Minibinder mutations against a Thalassobaculum tetratricopeptide repeat protein

A phenylalanine near the end of the target chain, the middle of three consecutive aromatic residues, offered a binder both its ring and its backbone. The target was a tetratricopeptide repeat protein from Thalassobaculum, and the binder was a 72-residue minibinder. All structures and outcomes here were computed from a structural model, so they are plausible but experimentally untested.

Target sequence: MRWMVVPALAAILWNGTPPALAAQPAPADQGDAKRGDAKRGDAKRGEVDRGEIDRALTPVEVAEWRIDRAVDHYGRGEFETADRLLEAVVETTELSDPMRALALFNRGAARLQLERYSEAILDFDAAEALAFPRPAQLHLARGLAWESLRILDRAARNYVDALSADPDDPAVRAKVRSFFYKP

Starting binder: MTREEKRRRILRALGLDEEGDAESLIDKAAEILETSRRNGDSPEEVRRKIRELTSNKPEGYSYFVELLASED

The predicted pose of the binder on its target:
């Protein structure tokens, strides 16, 4: 099972990850390095095997690999490692807005598990500003962070927005009902 | 989408769309908010009045009532 701890957050993390590069050796860790020769000439191998890539990865390919590794660590409860990997992803300047939004959301989810609620909220806010494509899940996760800080008016607003975005999602409905009926 | 439609969808999702209790509480909360705005009530006084209105409901329910009333 690759999902843990907060059911809605586990589902979100997995859905945003491209096909796994998880078996590849770790790329050289040069976080902000620009790759002068992003296009290498070994394309004739057809389908890229995880263990057979000899060419240097582009910054985006490194970020995709780190996202996959971060999701895997998150699923094993290794939230600090997931946070560190996603920080490197967010710092990748070549990242598209959709991929940056995904990385910010996933980092917020890891930070939520680490009980770093204010930092998680900042990441969720940034993901929203980049039009993260699953607004119900974003609102639900941010509502959890506000609830954990006992700022219940903000939590309620996020939970209402989650229901408005996807009233039929069983995980959204279950969590919002839990807050709604909590004594 | 109108505020009324949004409210109705939220209540339906929570299983409250056919009971007058939730709608009635939201309507009464809206009257409290309007009156409190005119009187200059502090946020603490507003929260207290809404909490009293919803005294037989959980705290989360009370916040939802206030939120939905404020969106009118």
């Amino acid at each position: 099972m690759r999902w843990m701890v907060v059911p809605a957050l586990a589902a979100i993390l997995w859905n945003g990850t491209p096909p796994a590069l998880a078996a590849q050796p770790a790329p050289a860790d040069q976080g902000d390095a620009k790759r002068g020769d992003a296009k290498r000439g070994d394309a004739k191998r057809g389908e890229v095997d995880r263990g057979e890539i000899d060419r240097a990865l582009t910054p985006v390919e490194v970020a995709e690999w780190r996202i996959d590794r971060a999701v895997d660590h998150y699923g094993r409860g290794e939230f600090e490692t997931a946070d560190r990997l996603l920080e490197a992803v967010v710092e990748t300047t070549e990242l598209s807005d959709p991929m940056r939004a995904l990385a910010l959301f996933n980092r917020g989810a890891a930070r939520l598990q680490l009980e770093r609620y204010s930092e998680a909220i900042l990441d969720f806010d940034a993901a929203e500003a980049l039009a993260f494509p699953r607004p119900a899940q974003l609102h639900l996760a941010r509502g959890l962070a506000w609830e954990s800080l006992r700022i219940l008016d903000r939590a309620a607003r996020n939970y209402v927005d989650a229901l408005s975005a996807d009233p039929d999602d069983p995980a959204v409905r279950a969590k919002v009902r839990s807050f709604f009926y909590k004594p | 989408m109108t505020r009324e439609e949004k409210r109705r969808r939220i209540l339906r999702a929570l299983g409250l769309d056919e009971e007058g209790d939730a709608e009635s509480l939201i309507d009464k909360a809206a009257e409290i908010l309007e009156t409190s705005r005119r009187n200059g009530d502090s946020p603490e006084e507003v929260r207290r009045k809404i909490r009293e209105l919803t005294s037989n409901k959980p705290e989360g329910y009370s916040y939802f009532v206030e939120l939905l009333a404020s969106e009118d």

At the start, binder helix 4 set F64 among that phenylalanine, F180, and the target's A156, Y159, V160, V176 and F179, with binder Y63 and L67 alongside. Helix 1 brought R9 against target P167, and L14 against target L163, R177 and F180.

The mutant I10E/P58V came out far behind the starting design in the prediction. I10, in helix 1, had grazed target V160, L163 and S164, while the loop residue P58 had rested on target Y181 and K182. The mutant could not be placed reliably. A charge beside hydrophobic residues or a loosened loop might each have been responsible.

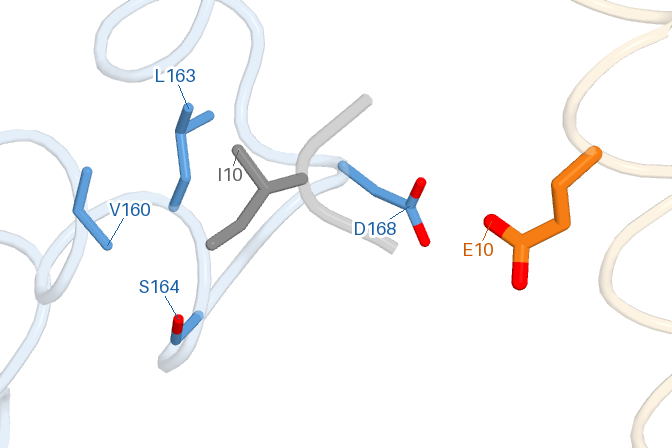
I10E overlaid on the earlier pose near target V160, L163, S164 and D168, with the old side chain gray, the new one orange and target residues blue. Here and below, any dashes link polar atoms that lie close in one sampled model; the text goes by what most predictions agree on, which may be fewer bonds.

L67V, in helix 4, was predicted to strengthen binding and became the working design. Valine kept leucine's contacts with target R157 and V160 and added A156, while binder R9 gained a salt bridge to target D168. The shorter side chain probably let the helices sit together more comfortably.

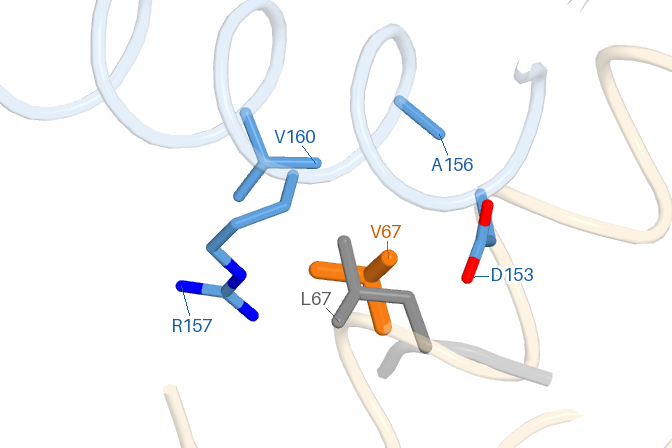
L67V beside target D153, A156, R157 and V160.

With I10F/E18P, predicted binding weakened. Isoleucine had lain against target L163 and S164, whereas phenylalanine reached V160, V176, F179 and F180. The binder shifted and its R9 lost the salt bridge. Loop position 18 made no lasting contact either way, so I suspected the bulky ring, although this pair could not separate the two.

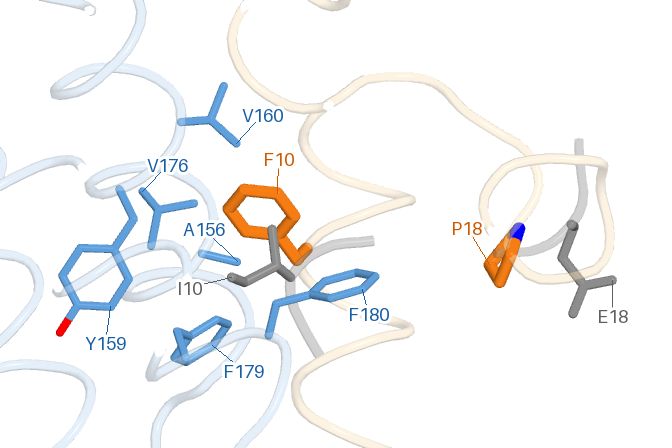
I10F/E18P with target V160, V176, F179 and F180, the old binder overlaid on the new pose.

E18P/E71D came out ahead in the prediction, and both mutations joined L67V in the working design. In helix 4, E71 had lacked a steady partner, but the shorter aspartate formed a salt bridge with target R157. Binder K6 gained a hydrogen bond to the backbone of target S164, binder A13 met target L163, and binder L14 left target R177 and F180 for V160. The salt bridge was an attractive explanation, but P18, though still without steady contact, may have helped by stiffening its loop.

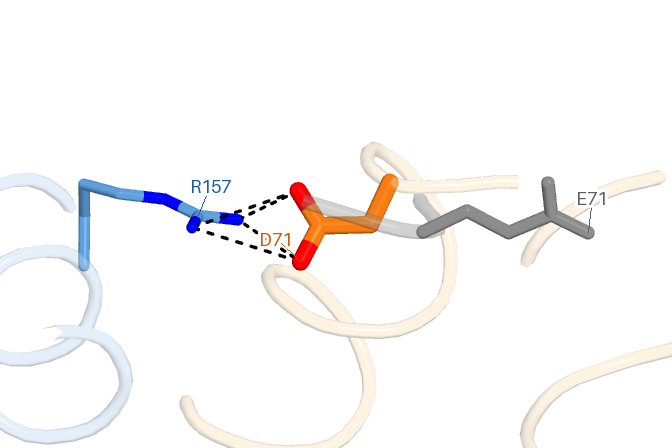
E71D with target R157.

Restoring leucine with V67L was predicted to weaken binding greatly. It touched the same target residues, A156, R157 and V160, but the backbone hydrogen bond to R157 disappeared, and binder I10 and L14 lost target S164 and V160, respectively. As in the earlier comparison, this spot seemed to suit the smaller side chain, and valine stayed.

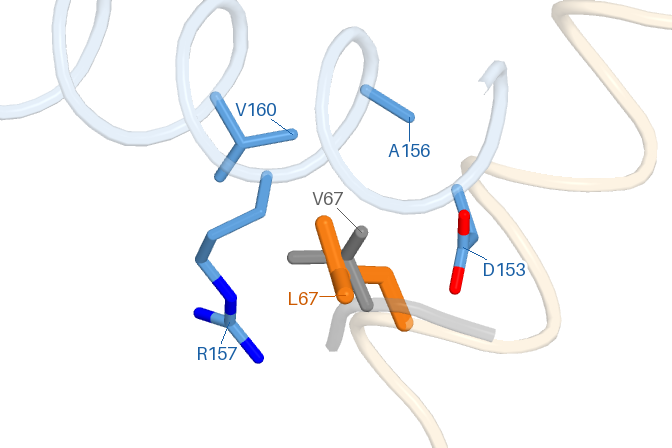
V67L beside target D153, A156, R157 and V160.

The prediction put L14F/F64L far behind the working design. Position 14 moved from target V160 and L163 to L163, R173 and V176. F64 had nestled among target A156, V160, V176, F179 and F180, but leucine held only F180, and the binder shifted. Either the added bulk in helix 1 or the missing ring in helix 4 could have done this.

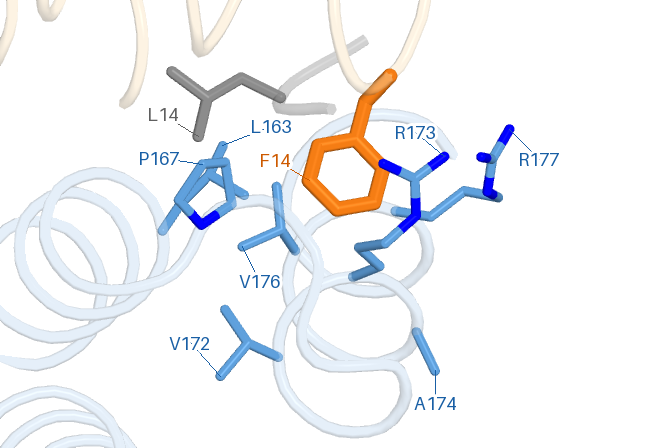
L14F near target L163, R173, V176 and R177, the old binder overlaid on the new pose.

F64L alone also came out far behind in the prediction. Leucine again reached only target F180, the pose shifted, and binder K6 and R9 lost their polar links. This mutation was therefore enough for a large loss, presumably because leucine could not fill the hydrophobic hollow that the broad, flat ring had occupied.

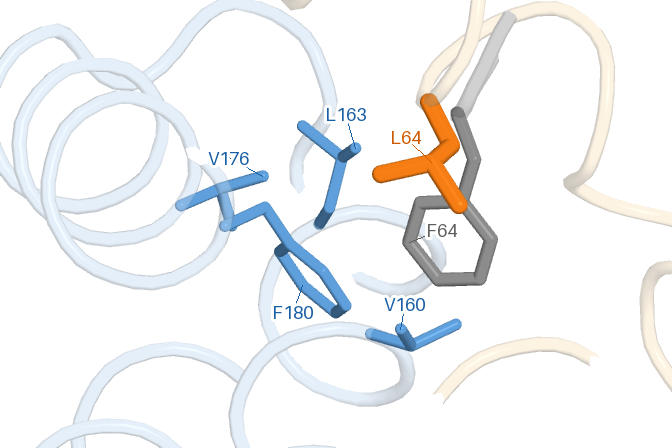
F64L near target V160, L163, V176 and F180, the old binder overlaid on the new pose.

I10L/E59Y was predicted to weaken binding sharply. I10 had contacted target L163 and S164, and E59, at the start of helix 4, had leaned on target P183. No dependable bound arrangement emerged for the mutant, leaving no new contacts from which to apportion blame.

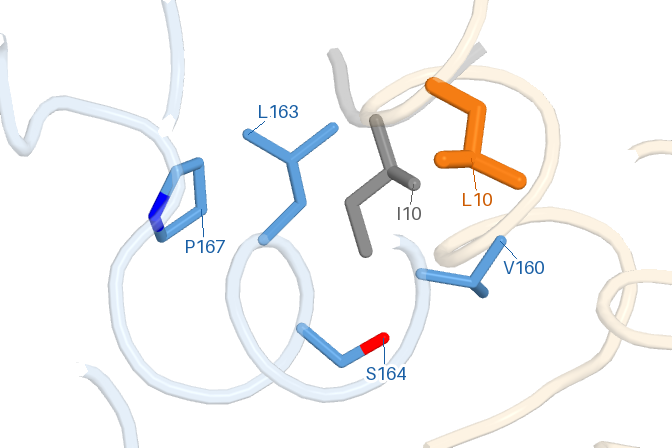
I10L overlaid on the earlier pose near target V160, L163, S164 and P167.

E59Q fell behind in the prediction. Where glutamate had sat against target P183, glutamine only brushed L152, K182 and P183, and the adjacent binder P58 lost target F180. The two side chains are nearly the same size, so the negative charge may have mattered, perhaps through attraction to target K182, though no salt bridge had been modelled there.

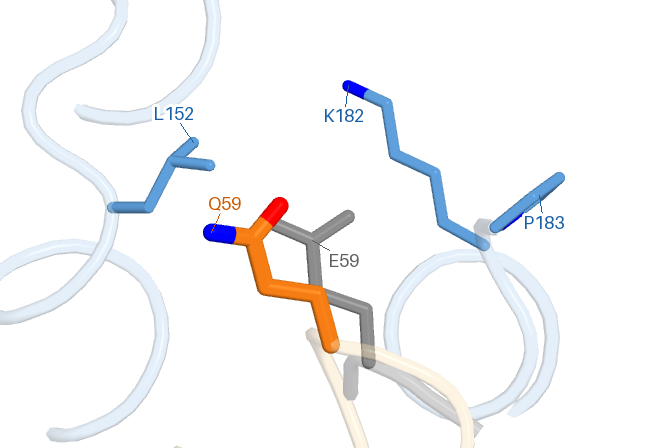
E59Q with target L152, K182 and P183.

For K6M, in helix 1, predicted binding was much weaker. Lysine had hydrogen-bonded to the backbone of target S164, which a methionine side chain cannot do in the same way. The binder adopted a different pose, with M6 just skimming target L152, suggesting that the lysine helped hold helix 1 in register.

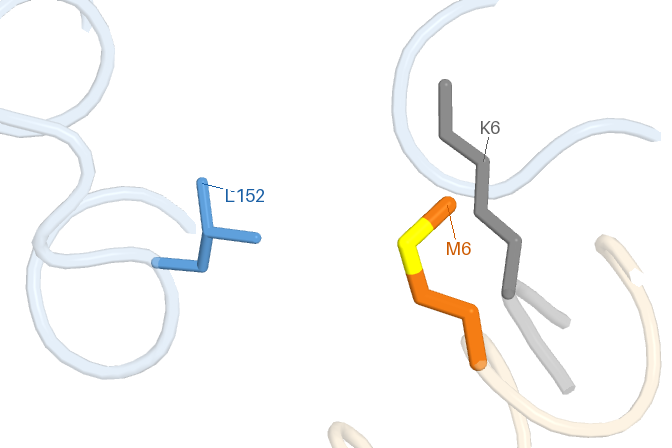
K6M near target L152, the old binder overlaid on the new pose.

Y63L, in helix 4, came out far behind in the prediction. Leucine met the same target residues as tyrosine, L152, D153 and F179, so the local contacts did not explain the loss. The ring may have covered them more fully. Farther off, binder K6 lost its hydrogen bond and binder L14 traded target V160 for R177.

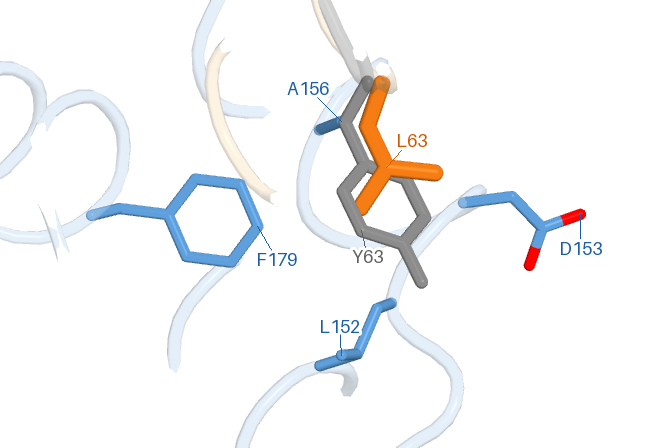
Y63L with target L152, D153, A156 and F179.

Trimming two helix 1 residues with I10V/L14V was predicted to weaken binding. V10 retained target L163 and S164, but position 14 left target V160 and L163 for R177 and F180, with a backbone hydrogen bond to Y181. These new contacts apparently did not make up for the old ones, including the lost polar links from binder K6 and R9.

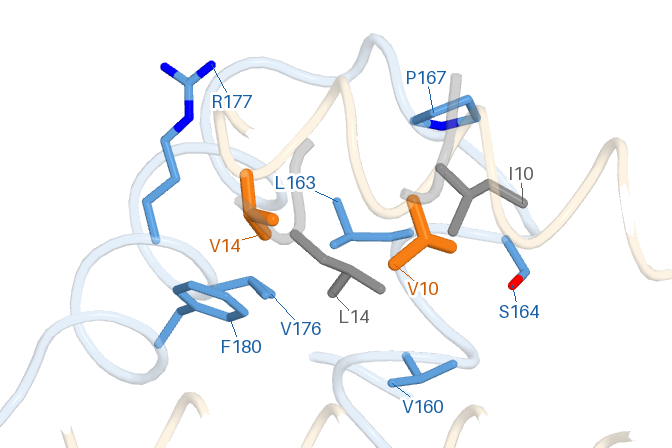
I10V/L14V with target V160, L163, S164, R177 and F180.

I10F by itself trailed the working design by a wide margin in the prediction. The ring kept target L163 but gave up S164 for V160 and V176, and the polar links from binder K6 and R9 broke. It probably intruded on the patch that binder F64 already used.

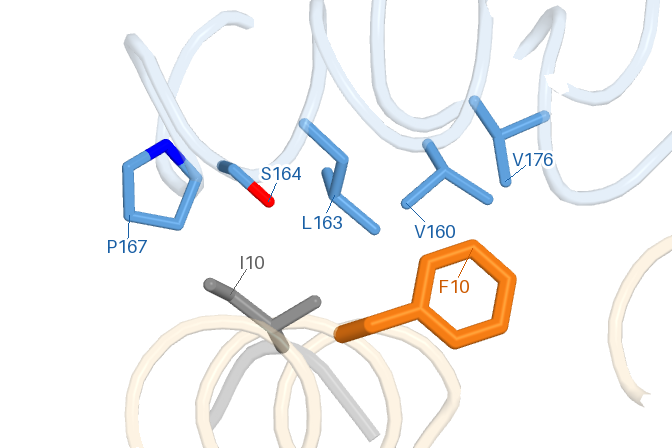
I10F with target V160, L163, S164, P167 and V176.

I10V alone was predicted to weaken binding. With one carbon fewer, it kept target S164 but lost L163. Binder K6 exchanged its hydrogen bond for a salt bridge with target D161, and binder R9 let go of target D168. Valine seemed too small here, though it cost less than phenylalanine alone had.

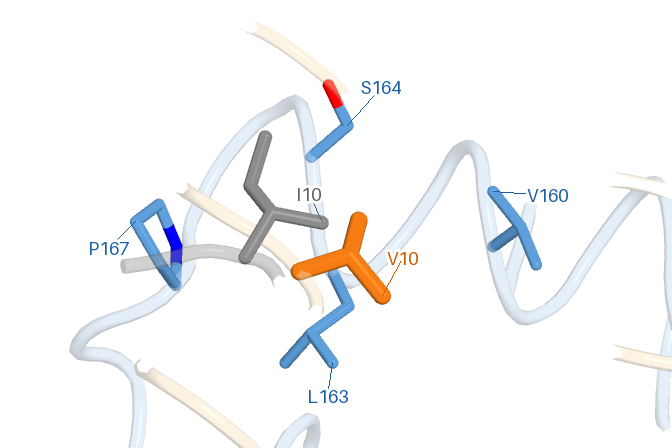
I10V with target V160, L163, S164 and P167.

On its own, L14F came out far behind in the prediction. Phenylalanine kept target L163, exchanged V160 for V176 and F180, and gained a backbone hydrogen bond to R177. Meanwhile binder K6 and I10 both lost target S164, so accommodating the ring probably pulled helix 1 out of position.

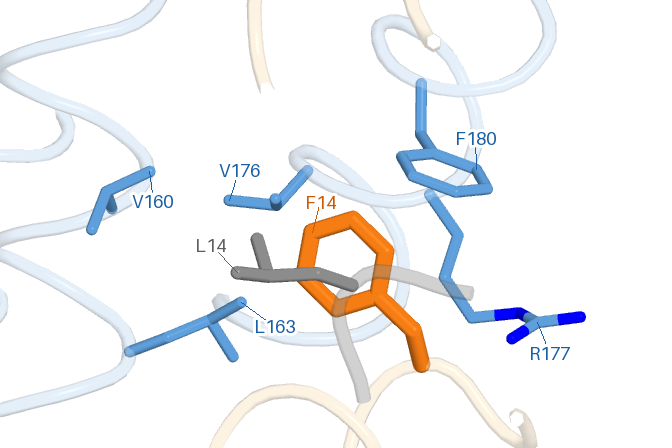
L14F with target V160, L163, V176, R177 and F180.

The best design overall was thus L67V/E18P/E71D, which came out far ahead of the start in the prediction and had a confidently modelled interface.

Final binder: MTREEKRRRILRALGLDPEGDAESLIDKAAEILETSRRNGDSPEEVRRKIRELTSNKPEGYSYFVEVLASDD

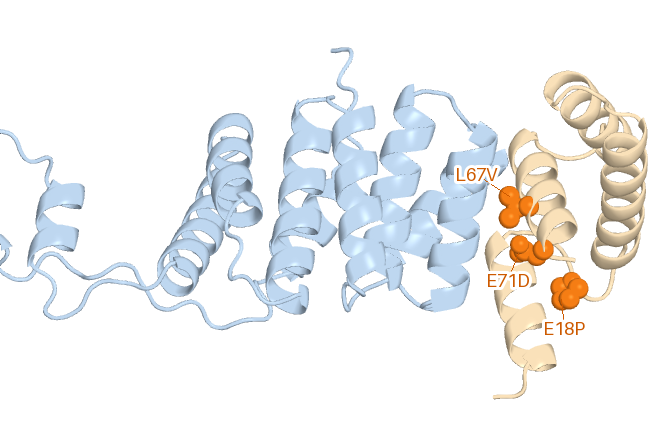
The final complex, with the target pale blue, the binder pale orange and the side chains of E18P, L67V and E71D as orange spheres.

The predictions favored a closely fitted hydrophobic center with polar contacts at its edges. On binder helix 4, that meant phenylalanine at 64 for the hollow around target V160, V176, F179 and F180, tyrosine at 63 over target L152 and F179, and a compact valine at 67 against target A156. Around these lay glutamate at 59, a backbone hydrogen bond from G60 to target F180, and aspartate at 71 facing target R157, although its benefit was seen only together with P18. On helix 1, they favored isoleucine at 10 and leucine at 14 against target L163, with K6 and R9 reaching target S164 and D168. The changes to avoid were leucine at 63, 64 or 67, phenylalanine at 10 or 14, valine at 10, and the neutral replacements K6M and E59Q.